Researcher: What surface does the binder cover on this glutaredoxin-like domain from Microbacteriaceae?

Modeller: It covers a helix carrying acidic and hydrophobic side chains, the loop and short helical stretch after it, and a neighbouring strand. The binder, a 66-residue minibinder, meets this surface mainly with its third helix. All structures and binding effects here are model predictions, not experimental findings.

Researcher: The target sequence is MTTLTLIGKPDCHLCDVASEIIDTVIAEMPDAAAENIEIVEASIQEDPALYDLWWEKIPVVLIDGELHAHWRLSADRLRSALEDAVVSDMKETR

The starting binder is SSFKDLVEEGEREVRRLVRSGFTEEELARIVAERVVERSGMKVNPTRFIVLVRILRRAVRRLRAAQ

This is the structural model for those sequences.
């Protein structure tokens, strides 16, 4: 299972754009890959530790807990990273 | 045809129900469940979550334009 985490806050335009890119990318992926991705949203307004780390950088996208991108998200780069992460995670669990 | 069609149908249904008393999340989930059921398609959990997220944004945007 590959975990994609979007860190943002309410009423954040760039966060909405990132969310849209994430959904579009996953919708375009094959079912076999998509079903192995979990989407987690977190808010800096609900978690002081996330606020301290990320308040200047939202929206933040993590893949399996590692920083993939902040502020602006590229659909092509995200798709490639998710495809690689899904393959890597499948090999580690087998 | 498949998942894209579900999204398009869901967006039409959201427009029809945009003035309902439901929250963004309630309406998005209700519509997502409805269009999947009507379609007869099997939708994996990730696809379903993506559908709900897309529809929630659609509700938010339509209500902001009111």
């Amino acid at each position: 299972m590959t975990t994609l985490t979007l860190i943002g806050k309410p009423d954040c335009h760039l966060c909405d754009v990132a969310s849209e890119i994430i959904d579009t990318v996953i919708a375009e992926m094959p079912d076999a890959a998509a079903e192995n991705i979990e989407i987690v949203e977190a808010s800096i307004q609900e978690d002081p530790a996330l606020y301290d780390l990320w308040w200047e950088k939202i929206p933040v996208v993590l893949i399996d807990g590692e920083l993939h991108a902040h502020w602006r998200l590229s659909a092509d780069r995200l798709r490639s990273a998710l495809e690689d992460a899904v393959v890597s995670d499948m090999k580690e669990t087998r | 045809s498949s998942f894209k069609d579900l999204v398009e149908e869901g967006e039409r249904e959201v427009r029809r129900l945009v003035r309902s008393g439901f929250t963004e999340e309630e309406l998005a989930r209700i519509v997502a469940e409805r269009v999947v059921e009507r379609s007869g398609m099997k939708v994996n959990p990730t696809r379903f979550i993506v559908l709900v997220r897309i529809l929630r944004r659609a509700v938010r945007r339509l209500r902001a334009a009111q």

Each variant is compared with the parent, the best design so far. What does Arg61Glu do, late in the binder's third helix?

Modeller: It is predicted to weaken binding. Arg61 forms a salt bridge with the target's Glu20, whereas glutamate finds no steady partner. The binder also loses Arg57's hydrogen bond to Ser19 and Arg60's salt bridge with Asp16. A negative charge probably sits poorly beside this acidic patch.

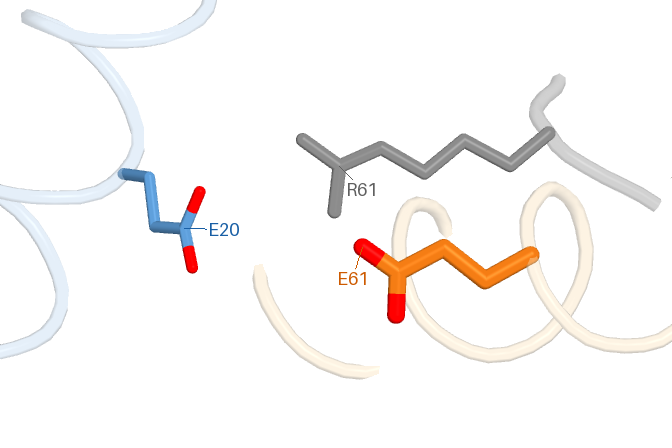
Arg61Glu is shown near the target's Glu20, with the old side chain gray, the new one orange and target residues blue. Only one of the repeated predictions is pictured each time, with dashes for its possible hydrogen bonds; the discussion ignores those that don't recur across predictions.

Researcher: And Arg60Ser, next door?

Modeller: This variant is predicted to bind worse. Arg60 pairs with the target's Asp16, while short, neutral serine makes no lasting contact. Packing around the binder's Thr46 and Arg47 also rearranges, but the missing charge pair is the simplest explanation.

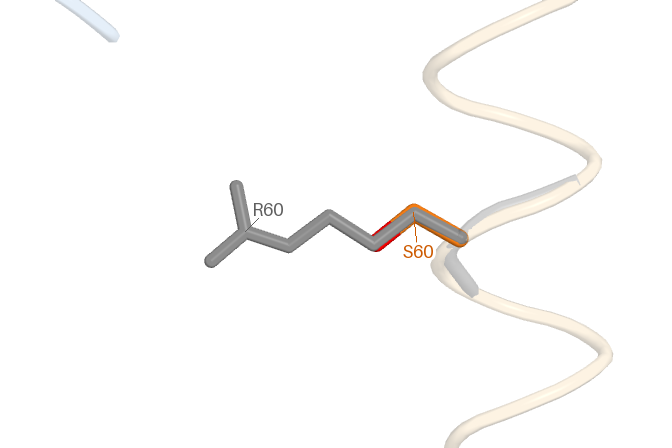
Arg60Ser is shown with the old binder laid onto the new pose and no target residue near enough to draw.

Researcher: What about Asn44Ser, in the loop before the third helix, with Ile49Leu and Val59Ala in that helix?

Modeller: Together they are predicted to improve binding, and this variant becomes the parent. Asn44 rests against the target's Glu35, but none of the new side chains has a steady contact. The pose shifts: the binder's Thr46 trades Ala34 and Ile37 for Glu38 and Ile39, while Arg47 gains packing on Ala34 and loses a hydrogen bond to Ile26. The contacts don't clearly explain the gain, and no single swap can be credited.

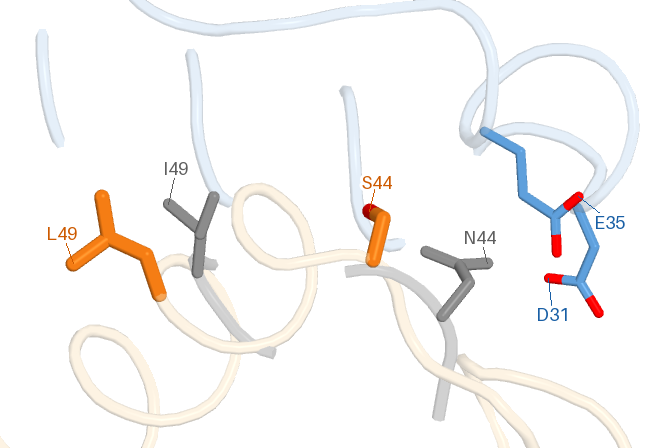
Asn44Ser and Ile49Leu are shown with the target's Asp31 and Glu35.

Researcher: How does Arg47Tyr fare, early in the third helix?

Modeller: It is predicted to impair binding severely. Arg47 lies against the target's Asp31 and Ala34 and forms a salt bridge with Asp31. With tyrosine, the binder has no reliable placement. The large, rigid ring may fit badly where a flexible chain could adapt.

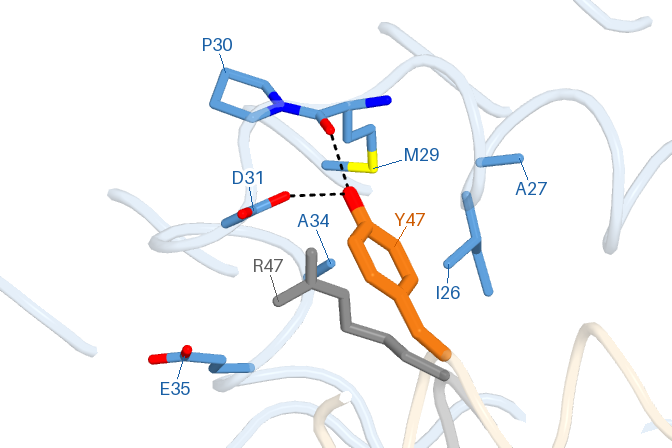
Arg47Tyr is shown among target residues including Ile26, Asp31 and Ala34.

Researcher: What happens with Met41Thr, in the binder's loop?

Modeller: Binding is predicted to weaken. Met41 only grazes the target's Asp31, threonine has no steady contact, and the binder's Thr46 comes away from Glu38. These small changes explain little, though methionine may help shape the loop.

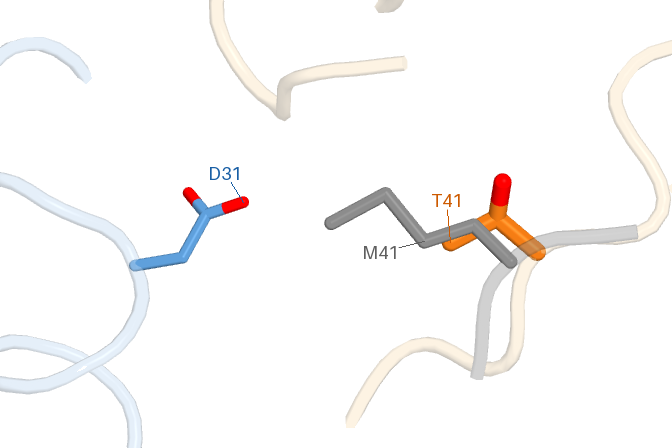
Met41Thr is shown beside the target's Asp31.

Researcher: And Arg57Gln, in the third helix?

Modeller: That swap is predicted to weaken binding greatly. Arg57 hydrogen-bonds to the target's Ser19, packs against Glu20 and forms a salt bridge with Asp23. The glutamine variant yields no dependable pose. Glutamine can donate hydrogen bonds, but lacks the charge and reach that seem to suit this site.

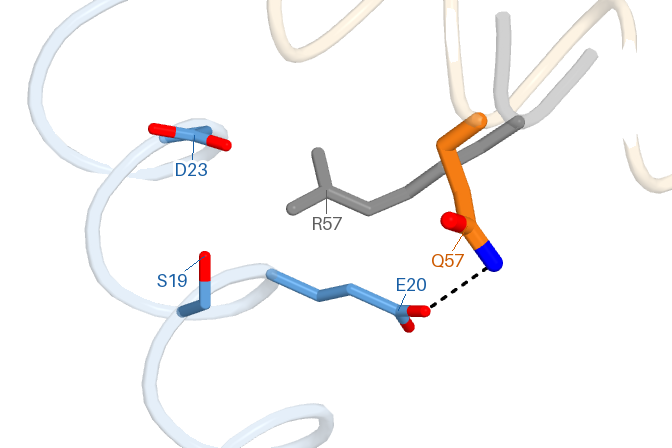
Arg57Gln is shown with the target's Ser19, Glu20 and Asp23.

Researcher: Suppose Phe3Leu and Lys4Arg in the first helix come with Ile54Arg in the third?

Modeller: The combination is predicted to bind far worse. In the parent, Phe3 packs against the target's Ala27 and hydrogen-bonds through its backbone to Asp31, Lys4 brushes Ala27, and Ile54 rests on Asp23. The variant's position is uncertain. Arginine might be too long for position 54 despite the nearby acid, but the swaps can't be separated.

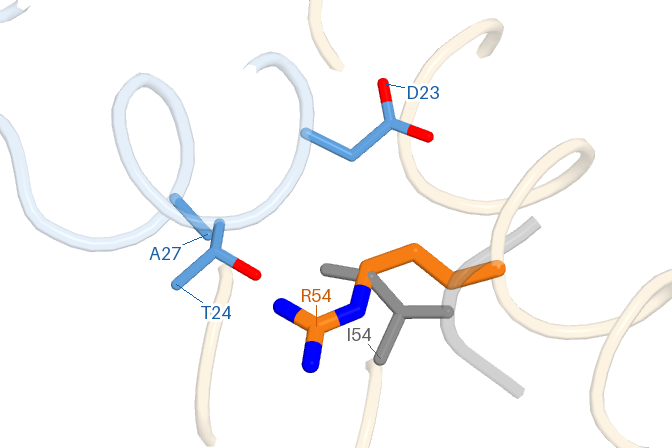
Ile54Arg is shown with the target's Asp23, Thr24 and Ala27.

Researcher: What about Ser2Pro and Val7Ala in the first helix, plus Arg53Glu in the third?

Modeller: They are predicted to impair binding heavily, leaving no trustworthy pose. Ser2 and Val7 only skim the target, at Asp31 and Ala27 respectively, whereas Arg53 forms salt bridges with Asp23 and Glu41. Placing an acid between those acids is the likeliest cause, although the other swaps may contribute.

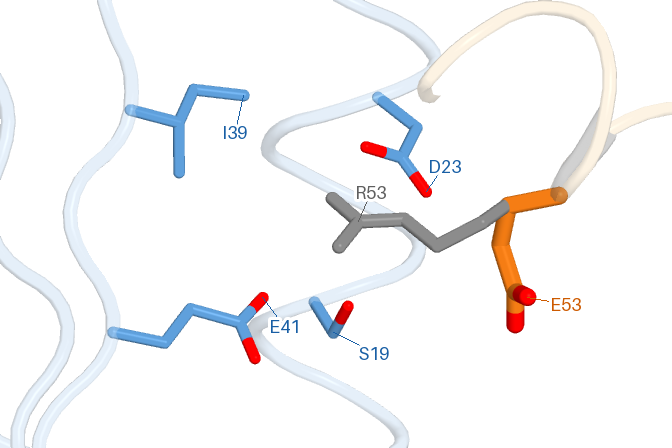
Arg53Glu, laid onto the parent's pose, is shown with the target's Ser19, Asp23, Ile39 and Glu41.

Researcher: What does Arg47His do?

Modeller: It is predicted to strengthen binding, so it is carried forward in the new parent. Arginine's salt bridge with the target's Asp31 gives way to a hydrogen bond. Histidine keeps the packing on Asp31 and Ala34, adds packing on Ile26, and hydrogen-bonds to the backbone of Ile26 and Met29. As the pose shifts, the binder's Ser44 gains hydrogen bonds to Asp31 and touches Glu35, while Thr46 leaves Glu38 and Ile39. A compact ring with polar nitrogens seems to fit where the larger tyrosine does not.

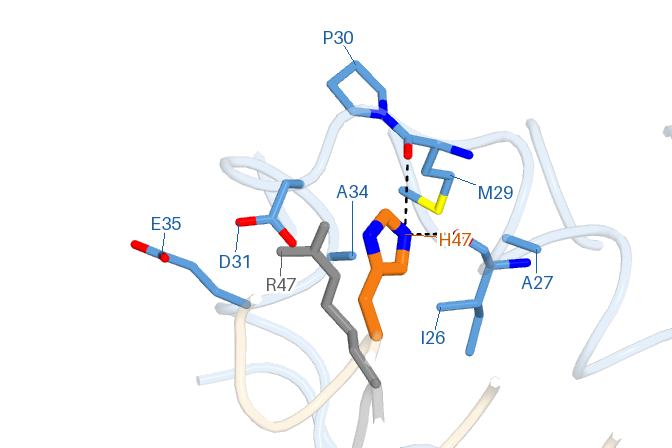
Arg47His is shown among target residues including Ile26, Met29, Asp31 and Ala34.

Researcher: And Val50Glu, a helical turn further on?

Modeller: Much weaker binding is predicted. Val50 nestles against the target's Asp23, Ile26 and Ala27, and with glutamate no convincing complex emerges. The swap would probably bury a charge against hydrophobic side chains and beside another acid.

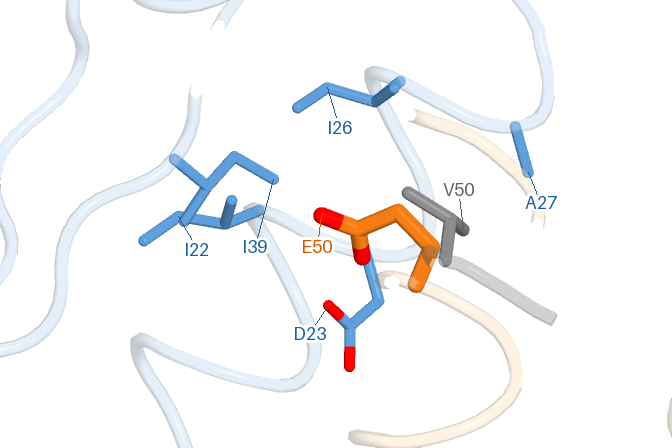
Val50Glu is shown with target residues including Asp23, Ile26 and Ala27.

Researcher: How do Phe3Val, Thr46Ser and Arg53Lys work together?

Modeller: This variant is predicted to bind much worse, although most contacts survive. Val3 still touches the target's Ala27, and Lys53 keeps arginine's links to Ser19, Asp23 and Glu41. Ser46 retains threonine's hydrogen bond to the Ala34 backbone, but loses the packing there and the bond to Ile37. The binder's Ser44 also loses its side-chain bond to Asp31. That loosening may matter, but no swap is isolated.

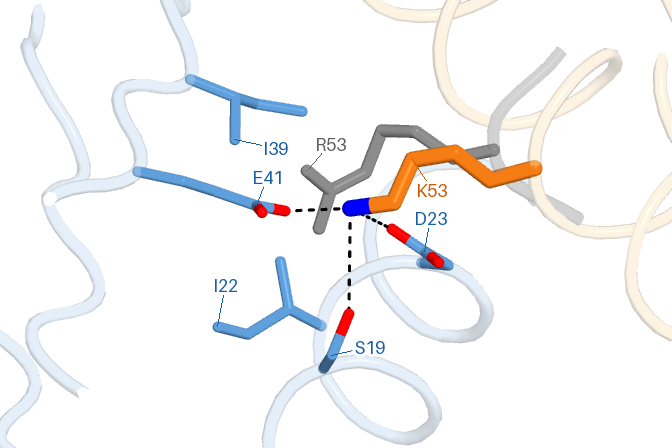
Arg53Lys is shown with target residues including Ser19, Asp23 and Glu41.

Researcher: What about Ser44Val, His47Gly and Leu49Pro?

Modeller: They are predicted to weaken binding sharply, and the pose becomes uncertain. Valine lacks the hydroxyl that Ser44 offers the target's Asp31, and glycine removes the histidine ring altogether. Leu49, which packs on Ile39 in this parent, becomes a proline that could distort the helix. Any of these might be responsible.

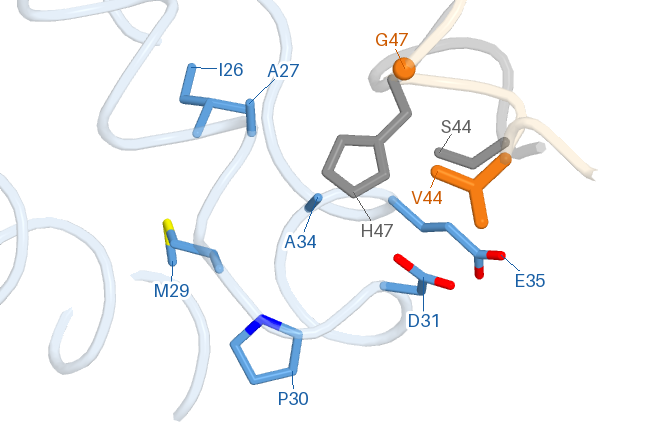
His47Gly and Ser44Val are shown with target residues including Ile26, Asp31 and Glu35.

Researcher: And Arg57Ala?

Modeller: It is predicted to impair binding greatly. Alanine keeps none of arginine's contacts with the target's Ser19, Glu20 and Asp23. The binder's Arg53 gains packing on Ile39, which apparently cannot make up for the lost polar contacts.

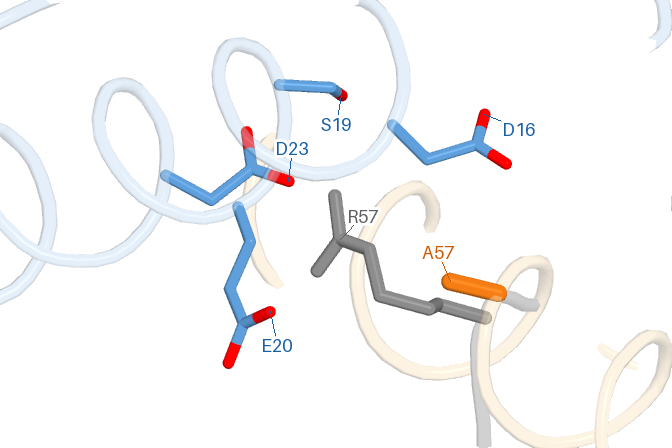
Arg57Ala is shown with the target's Asp16, Ser19, Glu20 and Asp23.

Researcher: What does Val50Ala do?

Modeller: The variant is predicted to bind far worse, with no reliable pose. Alanine adds no charge, but lacks the branches with which valine meets the target's Asp23, Ile26 and Ala27. Taken with the glutamate result, this suggests the site needs filling with nonpolar bulk.

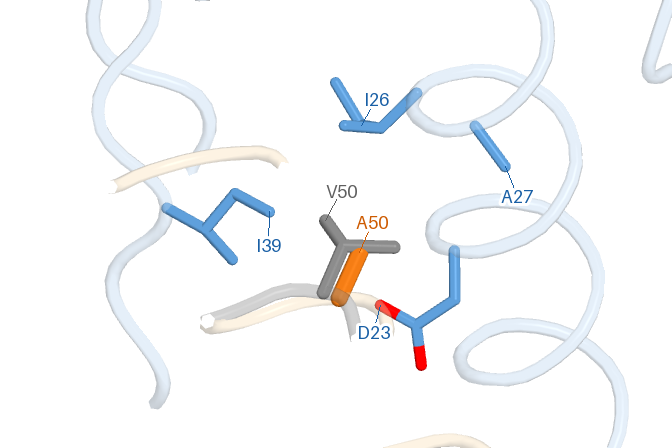
Val50Ala is shown with the target's Asp23, Ile26, Ala27 and Ile39.

Researcher: How about Arg57Asn?

Modeller: It is predicted to weaken binding. Asparagine just grazes the target's Asp23, giving up the salt bridge and the contacts with Ser19 and Glu20. That again points to a need for length and positive charge, though the contacts don't explain why the drop is milder than with glutamine or alanine.

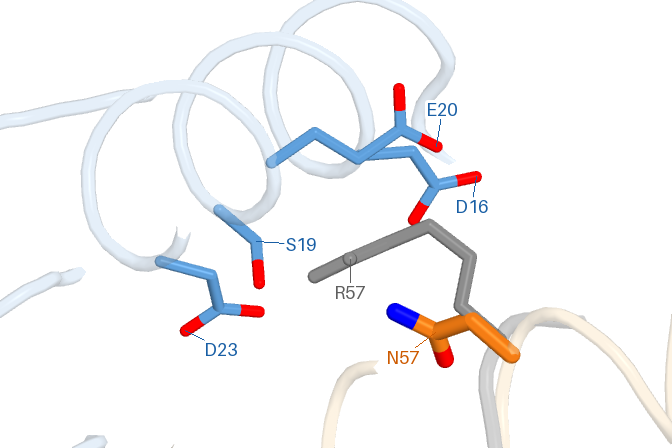
Arg57Asn is shown with the target's Asp16, Ser19, Glu20 and Asp23.

Researcher: And Val50Ala combined with Ile54Phe and Arg57Leu?

Modeller: Binding is predicted to be far worse, and the binder cannot be placed with confidence. The parent's side chains at all these positions touch the target's Asp23. Leucine cannot form a salt bridge, and phenylalanine may crowd the site. Val50Ala is already very costly alone, so this says little about the other swaps.

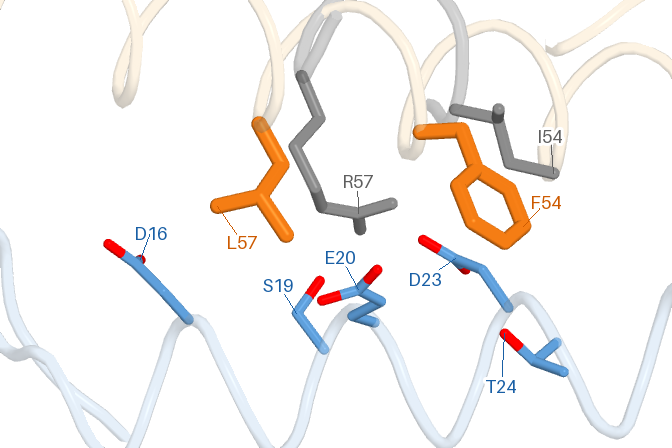
Arg57Leu and Ile54Phe are shown with target residues including Ser19, Glu20 and Asp23.

Researcher: What happens with Thr46Asp, near the start of the third helix?

Modeller: It is predicted to impair binding severely. Thr46 packs against the target's Ala34 and hydrogen-bonds to the backbone of Ala34 and Ile37. Aspartate leaves the pose unresolved, plausibly because it lacks threonine's methyl group and cannot donate a hydrogen bond to a backbone carbonyl.

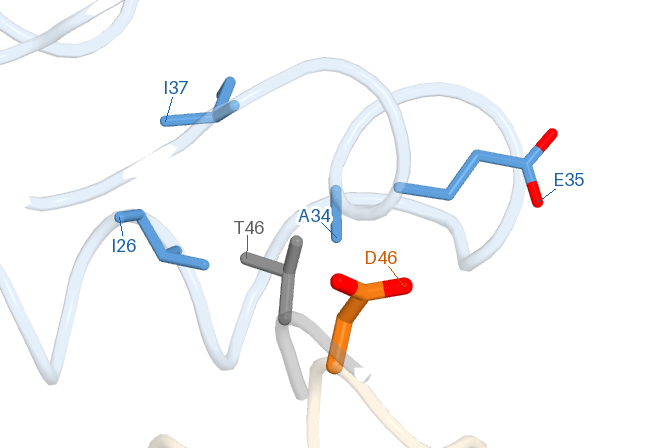
Thr46Asp is shown with the target's Ile26, Ala34, Glu35 and Ile37.

Researcher: And Arg53Tyr?

Modeller: This swap is predicted to weaken binding greatly, with no dependable complex. Arg53 hydrogen-bonds to the target's Ser19 and links Asp23 on the helix to Glu41 on the strand. Neutral tyrosine cannot make those salt bridges, and its ring may be hard to accommodate.

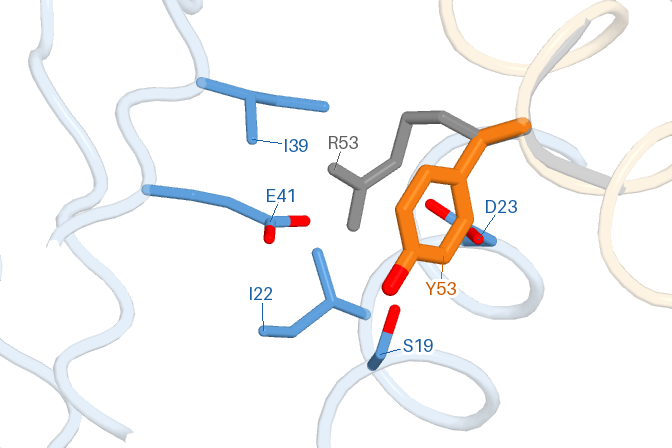
Arg53Tyr, laid onto the parent's pose, is shown with target residues including Ser19, Asp23 and Glu41.

Researcher: Which design comes out best overall?

Modeller: The one carrying Asn44Ser, Arg47His, Ile49Leu and Val59Ala. It is predicted to bind far better than the starting binder, and its interface is modelled with confidence.

Its sequence is SSFKDLVEEGEREVRRLVRSGFTEEELARIVAERVVERSGMKVSPTHFLVLVRILRRAARRLRAAQ

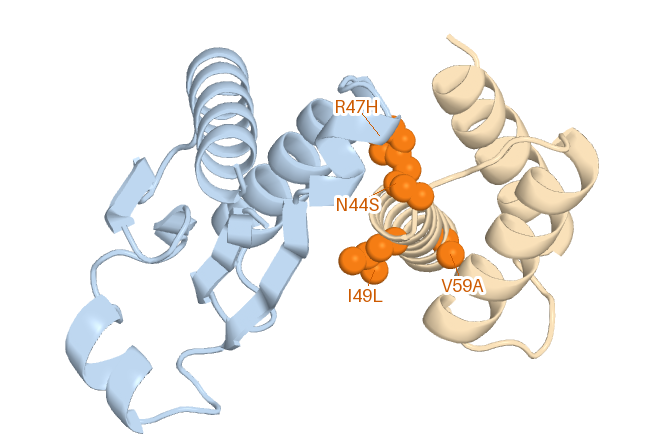
The final complex shows the target in pale blue, the binder in pale orange and the side chains that differ from the start as orange spheres.

Researcher: So what does this target want from a binder?

Modeller: The predictions favor long, positive side chains facing its acidic patch: the binder's Arg53 between Asp23 and Glu41, Arg57 by Ser19 and Asp23, and Arg61 by Glu20. Arg60 is also preferred to serine, although its salt bridge is absent from the final model.

In the middle, they favor nonpolar Val50 against the target's Ile26 and Ala27. Further along, they favor compact hydrogen-bonding side chains: His47 by Ile26, Met29 and Asp31, and Thr46 by Ala34 and Ile37. The binder's Phe3, Ser44, Leu49 and Ile54 complete the interface, but their individual worth is unresolved.

The predictions argue against acids at binder positions 46, 50 and 61, and probably 53. They also disfavor tyrosine at 47 or 53, shrinking Val50, and replacing Arg57 with a shorter, neutral side chain.